The target is large ribosomal subunit protein eL18: MAKKIRKTNPVLVQLVRYLKIKSHENNAPIWKDIAERLERPLKNWANVNISRIERYANENEVVIVPGKVLSCGDLSKKITIAAWSFSKKAREKIEKAGGRCISIEQLVEENPEGKNVRIIG

The starting nanobody, numbered sequentially along its chain, is: QWQLVESGGGLVQAGGSLRLSCTASGFTVSTVGTGWYRQTAGNEREWVAFIKPVGFILYADSVKGRFTISRDNAKNTVYLQMNSLKPEDTAVYYCAAYDRDQDEFSWGQGTPVTVSS

The predicted pose of the binder on its target:
Amino acid sequence: MAKKIRKTNPVLVQLVRYLKIKSHENNAPIWKDIAERLERPLKNWANVNISRIERYANENEVVIVPGKVLSCGDLSKKITIAAWSFSKKAREKIEKAGGRCISIEQLVEENPEGKNVRIIG
Amino acid sequence: QWQLVESGGGLVQAGGSLRLSCTASGFTVSTVGTGWYRQTAGNEREWVAFIKPVGFILYADSVKGRFTISRDNAKNTVYLQMNSLKPEDTAVYYCAAYDRDQDEFSWGQGTPVTVSS
């Protein structure tokens, strides 16, 4: 096991900076909101089970989770989910329901203005 | 199982250059953030340069303008071009890949670089 890395992870630092830039460039406050959530200590990040996504999201919606998607529960809805990370089982369940697991960066590139994106977490 | 193999380290005089290579297996450098850390004796590993899947590049302030990270997706290899080397750049250089879903780094064996004054 590698020695513990400083809490400032360059991948995370770049994502936060990217989101703030894209928020300003596209007049899209949602990206700044997500950036600020990811700046919080890791213990305060969203950890969202599939059951919560199934409960609150609608069929064919786009959801962003500012944290990790966990695998408890079942998903019957086709949903595109962007998150910092996904457990392996969560990815499998989302894809089996016909949905997509994408990175937050990918969501911003596909939808720079952040329209019709639901935040869960 | 992710594996990283570094090469290109050695002894170089101050002001000189070296190019480090890191060949990856078990993942592709186009889809996984990959980069370089370095470690001096008695200290923690420190981040040097990183390239994200979408092509964003970060450098530590201490190497900005002197080091260049790049990748060759066809060879699944990441490079670190180190120019204007200083004695304080002396370290063991490690290739690292960040598994974002597991929140874990995978490390190579390390390649020593010594910069003599």
């Amino acid at each position: 096991m590698a020695k513990k890395i400083r809490k400032t992870n360059p991948v995370l630092v770049q994502l936060v900076r990217y989101l703030k830039i894209k928020s300003h460039e596209n007049n899209a406050p949602i990206w700044k909101d997500i950036a600020e959530r990811l700046e919080r200590p890791l213990k305060n990040w969203a950890n969202v089970n599939i059951s919560r996504i199934e409960r609150y999201a609608n069929e064919n919606e786009v959801v962003i989770v500012p944290g990790k998607v966990l695998s408890c529960g079942d998903l019957s809805k086709k949903i595109t989910i962007a998150a910092w990370s996904f457990s392996k089982k969560a990815r499998e369940k989302i894809e089996k329901a016909g949905g997509r697991c994408i990175s937050i960066e990918q969501l911003v590139e596909e939808n720079p203005e952040g329209k019709n994106v639901r935040i869960i977490g | 199982q992710w594996q990283l193999v570094e090469s290109g380290g050695g002894l170089v005089q101050a002001g000189g250059s070296l190019r480090l290579s890191c060949t990856a297996s078990g993942f592709t450098v186009s889809t996984v953030g990959t980069g370089w850390y370095r470690q001096t004796a008695g200290n923690e590993r420190e981040w040097v340069a990183f390239i994200k899947p979408v092509g964003f590049i970060l450098y530590a302030d201490s190497v900005k303008g002197r080091f260049t990270i790049s990748r060759d997706n066809a060879k699944n290899t990441v490079y670190l071009q180190m120019n204007s080397l200083k004695p304080e750049d002396t370290a063991v250089y490690y290739c690292a890949a960040y598994d974002r879903d597991q929140d874990e780094f995978s490390w190579g064996q390390g390649t020593p670089v010594t910069v003599s004054s």

Every structure here is predicted, and effects on binding are computed from the modelled interfaces, not measured.

What happens with Phe56→Gln/Leu58→Gln in the binder's CDR2? The pair is expected to hurt binding. In the starting design, Phe56 rests against the target's Gln14 and Tyr18, and Leu58 against its Pro10 and Gln14. The variant cannot be placed reliably on the target, perhaps because polar amides cover this helical surface poorly.

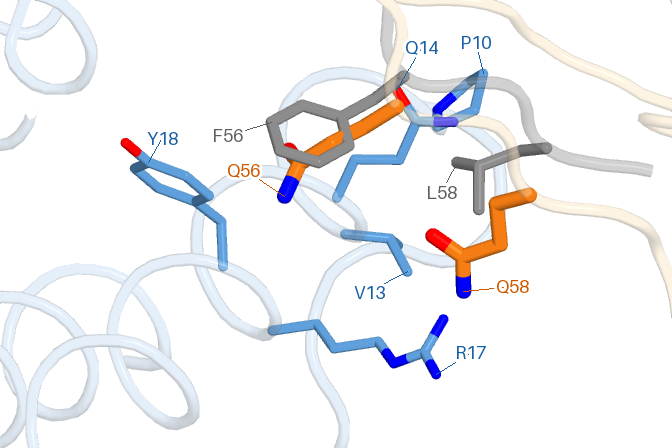
Phe56→Gln/Leu58→Gln, with old side chains gray, new ones orange, and target Pro10, Val13, Gln14, Arg17 and Tyr18 blue. These views use one predicted model apiece and draw its polar contacts as dashes; some don't hold up in repeat predictions, and the text doesn't count them.

How does Tyr98→Asn in CDR3 fare? It is predicted to be harmful. Tyr98 hydrogen-bonds to the target's Asn9 and packs against Asn9, Val11 and Trp84. Asparagine can also form hydrogen bonds, but probably lacks the reach and surface to span this patch, and no dependable complex emerges.

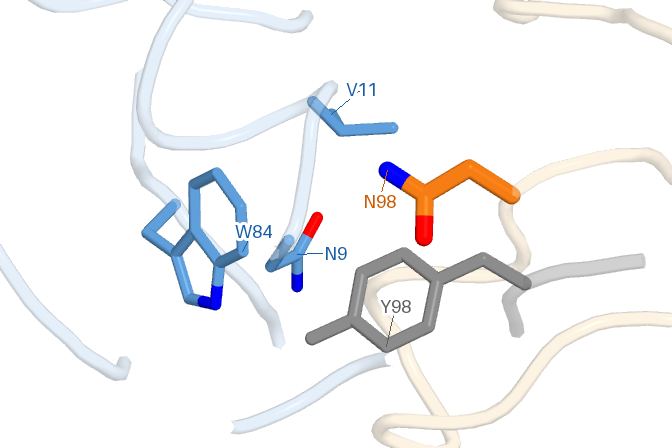
Tyr98→Asn beside target Asn9, Val11 and Trp84.

What about Asp103→Ser, further along the same loop? The substitution is predicted to be deleterious. Asp103 only grazes the target's Leu42, yet with serine the binder's placement becomes uncertain. The contacts do not explain this result.

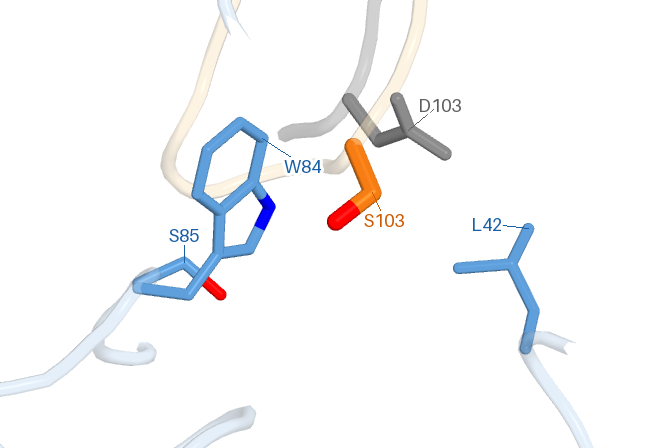
Asp103→Ser with target Leu42, Trp84 and Ser85.

What follows from Phe56→His/Tyr98→Gly? This variant is expected to hurt binding. Histidine offers the target's Gln14 and Tyr18 a smaller, more polar ring, while glycine leaves no side chain for its Asn9, Val11 and Trp84. Lost packing is a likely cause, but the modelled complex is unreliable and the two effects cannot be separated.

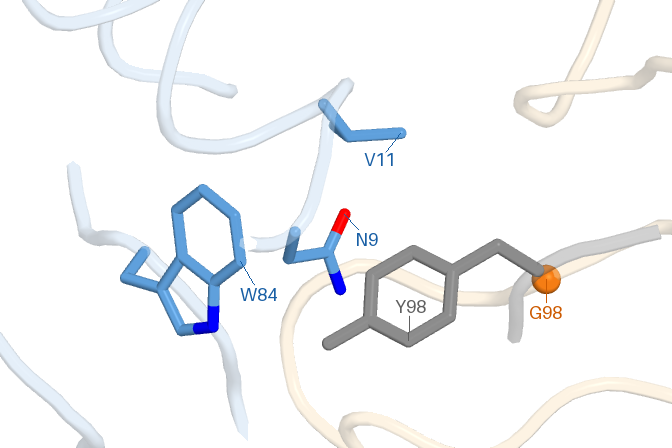
Tyr98→Gly, overlaid on the earlier design's pose, with target Asn9, Val11 and Trp84.

Would Leu58→Tyr/Tyr98→Phe help or hurt? Together they are predicted to be harmful. A larger ring replaces the leucine beside the target's Pro10 and Gln14, and position 98 loses the hydroxyl that can bond to the target's Asn9. With no trustworthy structure for the variant, either substitution could be responsible.

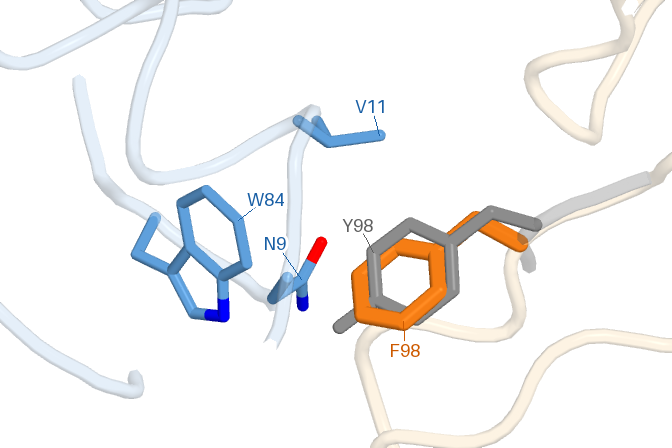
Tyr98→Phe next to target Asn9, Val11 and Trp84.

How does the interface respond to Arg100→Lys in CDR3? The exchange is expected to hurt. Arg100 lies against the target's Val11 and Trp84, hydrogen-bonds to the Trp84 backbone and forms a salt bridge with Glu105. Lysine keeps the charge but yields no well-defined complex, suggesting that arginine's flat, hydrogen-bonding guanidinium group matters too.

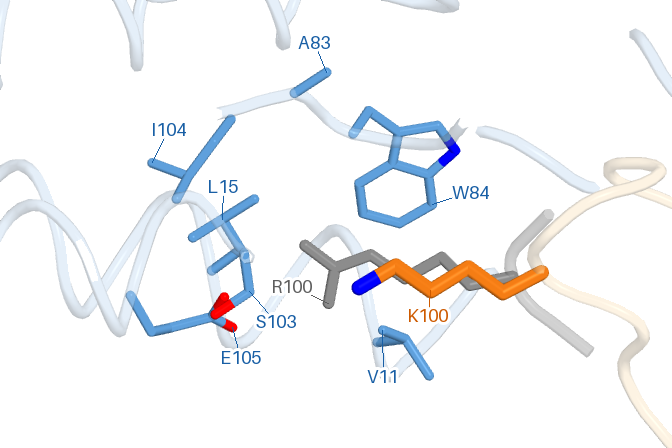
Arg100→Lys among target Val11, Leu15, Ala83, Trp84, Ser103, Ile104 and Glu105.

What should we expect from Phe56→Ile/Leu58→Thr? The combination is predicted to be deleterious. Both new side chains branch close to the backbone and may fall short of the target's Pro10, Gln14 and Tyr18, which the originals cover between them. The variant's position is too uncertain to confirm this.

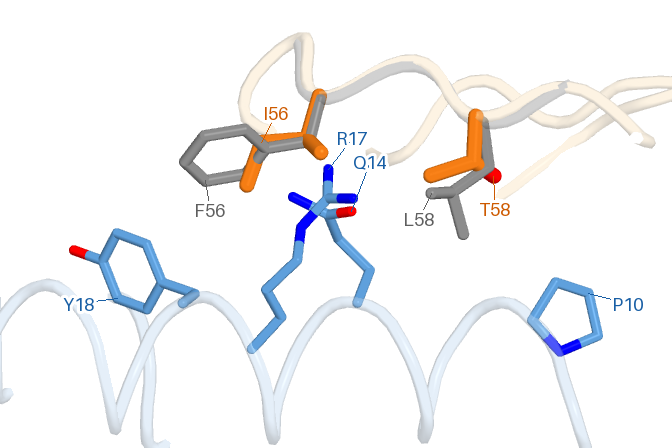
Phe56→Ile/Leu58→Thr, overlaid on the earlier design's pose, with target Pro10, Gln14, Arg17 and Tyr18.

And Asp101→Ile in CDR3? This is expected to hurt binding. Asp101 forms a salt bridge with the target's Arg91 and a hydrogen bond to its Phe86 backbone, while its own backbone bonds to the target's Lys68. Isoleucine's side chain offers neither charge nor hydrogen bonding, which may be why no convincing binding mode appears.

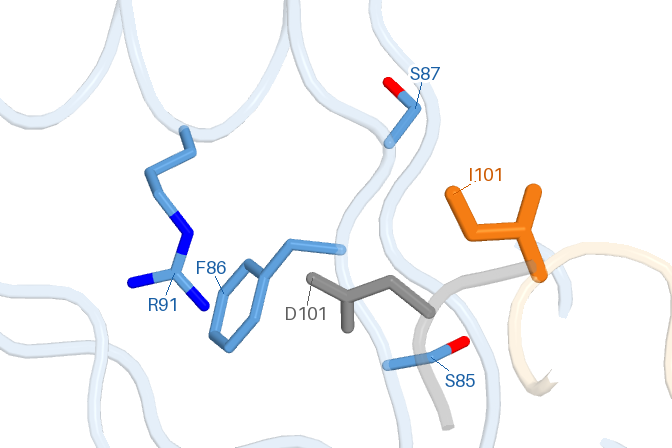
Asp101→Ile near target Ser85, Phe86, Ser87 and Arg91.

Where does Tyr98→Ser/Phe105→Leu lead? It is predicted to be harmful, so the starting sequence remains the working design. Serine gives up the ring that covers the target's Asn9, Val11 and Trp84, and leucine replaces the ring touching its Ile5. The smaller side chains plausibly bury less surface, though the new contacts cannot be read with confidence.

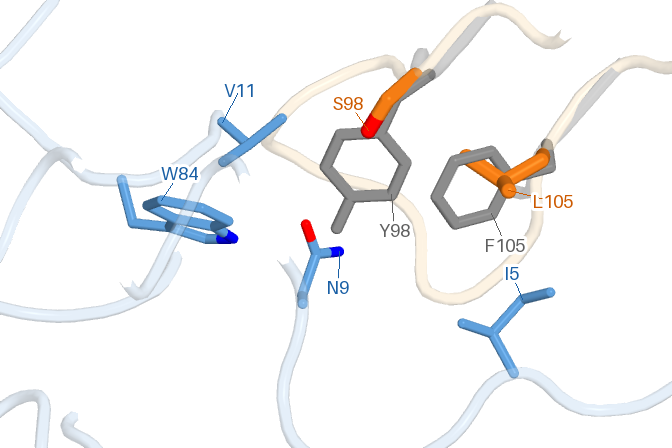
Tyr98→Ser/Phe105→Leu, overlaid on the earlier design's pose, with target Ile5, Asn9, Val11 and Trp84.

What comes of Lys52→Trp/Gln102→Asp, in CDR2 and CDR3? The pair is predicted to be beneficial, and both substitutions enter the working design. Lys52 touches the target's Gln14 and pairs with its Glu105; tryptophan gives up that salt bridge and lies against Val11 and Gln14. Elsewhere, Arg100 loses its bond to the target's Trp84 backbone, and Phe105 leaves the target's Ile5. The indole's broad nonpolar face may outweigh these losses. Position 102 makes no lasting contact before or after, but neither substitution is tested alone, so the credit belongs to the pair.

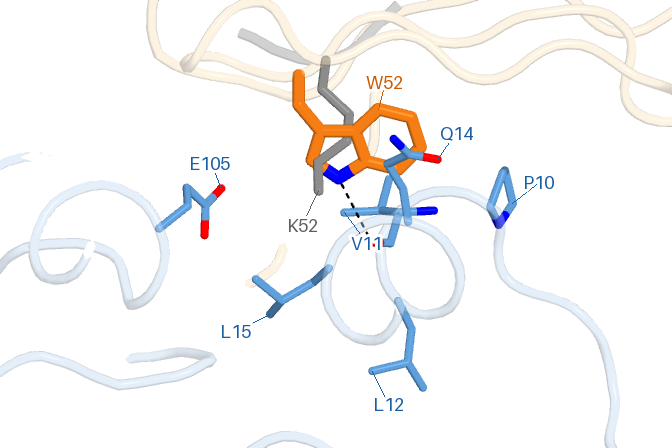
Lys52→Trp among target Pro10, Val11, Leu12, Gln14, Leu15 and Glu105.

What does Gly33→Pro do in CDR1? It is expected to help greatly and is carried forward. Glycine has no stable contact with the target, whereas proline's ring meets Val11. The binder's CDR2 also engages the target helix more fully: Phe50 touches Gln14, Trp52 hydrogen-bonds to it, and Leu58 reaches Arg17. Proline may both fill a nonpolar gap and stiffen the backbone in a way that seats its neighbours better.

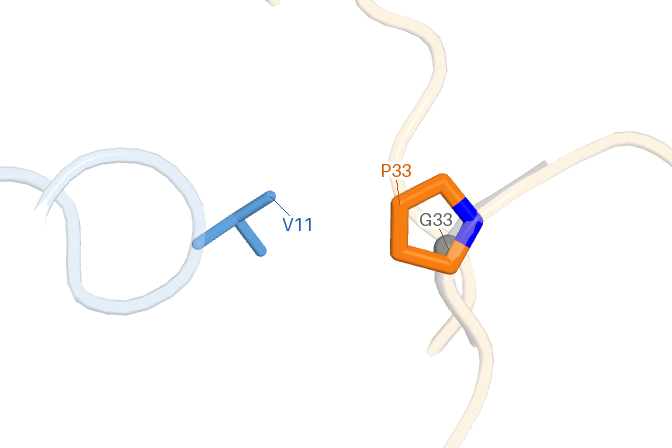
Gly33→Pro beside target Val11.

On this background, how does Tyr98→Leu fare? It is predicted to be strongly deleterious. Leucine still touches the target's Val11 and Trp84 but loses both the packing and the hydrogen bond with Asn9. Although Arg100 regains its bond to the target's Trp84 backbone, the CDR2 contacts just gained with Gln14 and Arg17 disappear. Nonpolar bulk alone seems insufficient at position 98.

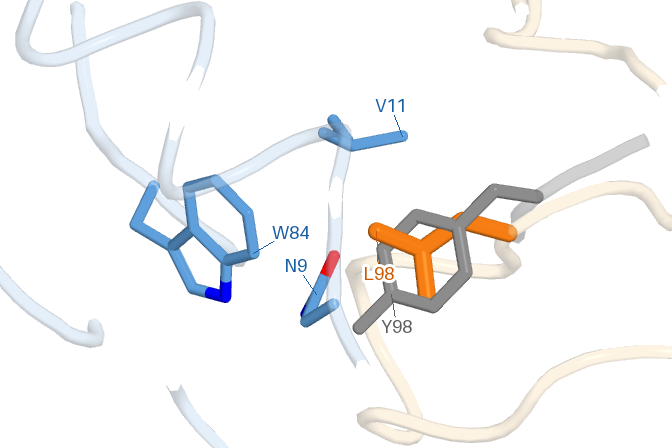
Tyr98→Leu with target Asn9, Val11 and Trp84.

What if the substitution is Arg100→Gln? It is expected to hurt badly. Glutamine stays against the target's Trp84 and hydrogen-bonds to its backbone, but cannot form the salt bridge with Glu105. The binder shifts: its Trp47, Phe50 and Trp52 pick up contacts around the target's Thr8 and Pro10, while Phe50 leaves Val11 and Gln14 and Trp52 loses its bond to Gln14. The salt bridge probably helps hold the binder in register.

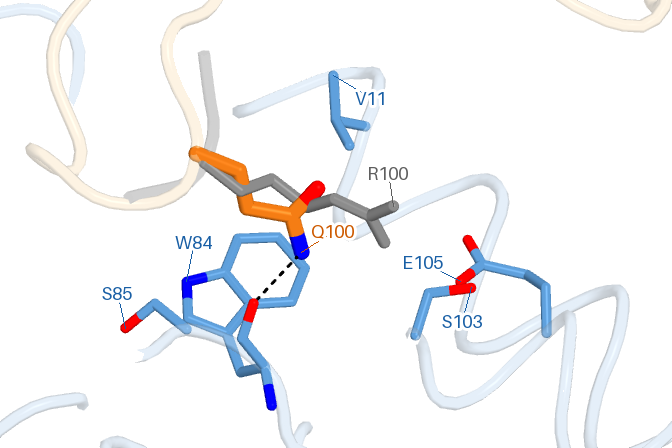
Arg100→Gln near target Val11, Trp84, Ser85, Ser103 and Glu105.

Which way does Phe56→Trp/Phe105→Glu go? The variant is predicted to be very harmful. In the working design, Phe56 touches the target's Tyr18 and Phe105 its Val11. Tryptophan adds contacts with the target's Gln14 and Glu105, while the binder's new glutamate trades packing on Val11 for a hydrogen bond to Asn9. The binder moves, separating Phe50 from the target's Gln14 and costing Trp52 its bond to Gln14 and its contact with Leu15. The local gains seem to come at the expense of the overall fit, though either substitution could be the cause.

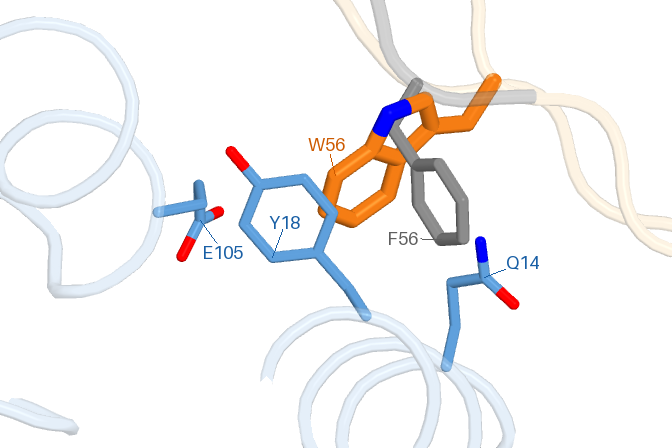
Phe56→Trp beside target Gln14, Tyr18 and Glu105.

What does Leu58→Tyr do by itself? It is expected to help, and it joins the working design. Tyrosine keeps leucine's packing against the target's Gln14 and Arg17 and adds a hydrogen bond to the Tyr18 backbone. Phe56 now reaches the target's Glu105, and the binder's Lys64 no longer sits near the like-charged Arg17. These gains appear to outweigh lost packing between Phe50 and the target's Gln14, and between Tyr98 and its Asn9. The same substitution is predicted to be harmful when paired with Tyr98→Phe in the starting design, so the difference may lie in that partner or in the changed background.

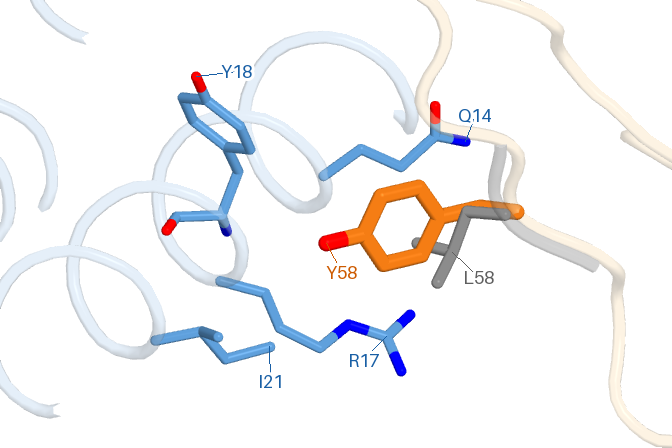
Leu58→Tyr with target Gln14, Arg17, Tyr18 and Ile21.

How about Arg100→Tyr? It is predicted to be highly deleterious, and arginine stays. Tyrosine packs against the target's Val11 and Trp84 but offers Glu105 only a hydrogen bond in place of a salt bridge. Tyr98 recovers its packing on the target's Asn9, yet Phe50 loses Val11, and Trp52 loses both Leu15 and its bond to Gln14. Taken with the lysine and glutamine variants, this suggests that the site needs arginine's charge and shape together.

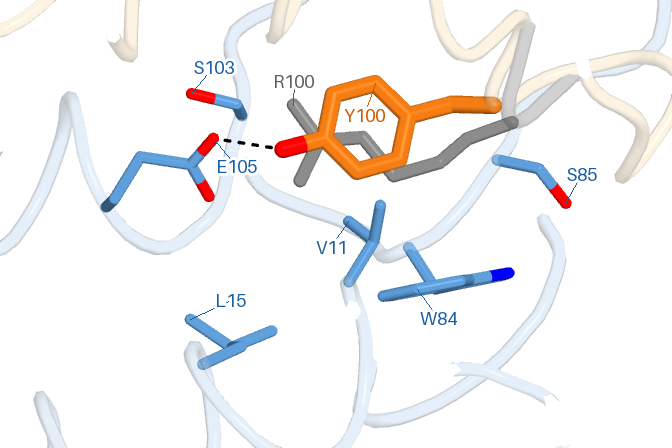
Arg100→Tyr among target Val11, Leu15, Trp84, Ser85, Ser103 and Glu105.

The best design overall carries Gly33→Pro/Lys52→Trp/Leu58→Tyr/Gln102→Asp. Its interface is modelled with confidence, and it is predicted to bind far better than the start.

Its sequence is: QWQLVESGGGLVQAGGSLRLSCTASGFTVSTVPTGWYRQTAGNEREWVAFIWPVGFIYYADSVKGRFTISRDNAKNTVYLQMNSLKPEDTAVYYCAAYDRDDDEFSWGQGTPVTVSS

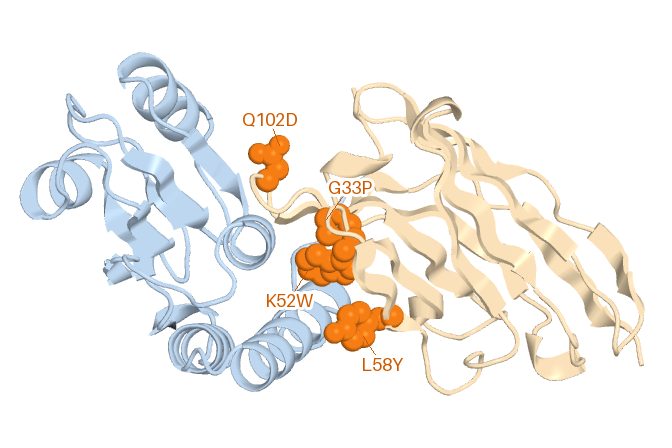
The whole final complex, with the target pale blue, the binder pale orange and side chains that differ from the start as orange spheres.

What, then, does this target want from a binder? The predictions favor nonpolar rings around the target's Val11, supplied by the binder's Pro33, Phe50, Trp52, Tyr98 and Phe105, with Trp47 on the neighbouring Pro10. Along that target helix they favor aromatics that can also hydrogen-bond, as Trp52 does to Gln14 and Tyr58 to the Tyr18 backbone. The binder's Phe56 covers the target's Tyr18 and Glu105, and Val54 rests on its Glu105, Gln106 and Glu109. In CDR3 they favor matched charges: Arg100 lying on the target's Trp84 and paired with Glu105, and Asp101 bonded to its Phe86 backbone and paired with Arg91.

The predictions argue against shrinking Tyr98, replacing Arg100 even with lysine, making Asp101 nonpolar or changing Asp103 to serine. They also disfavor smaller or more polar side chains at positions 56 and 58 together, and combinations that gain local contacts while loosening Trp52's hold on the target's Gln14 and Leu15.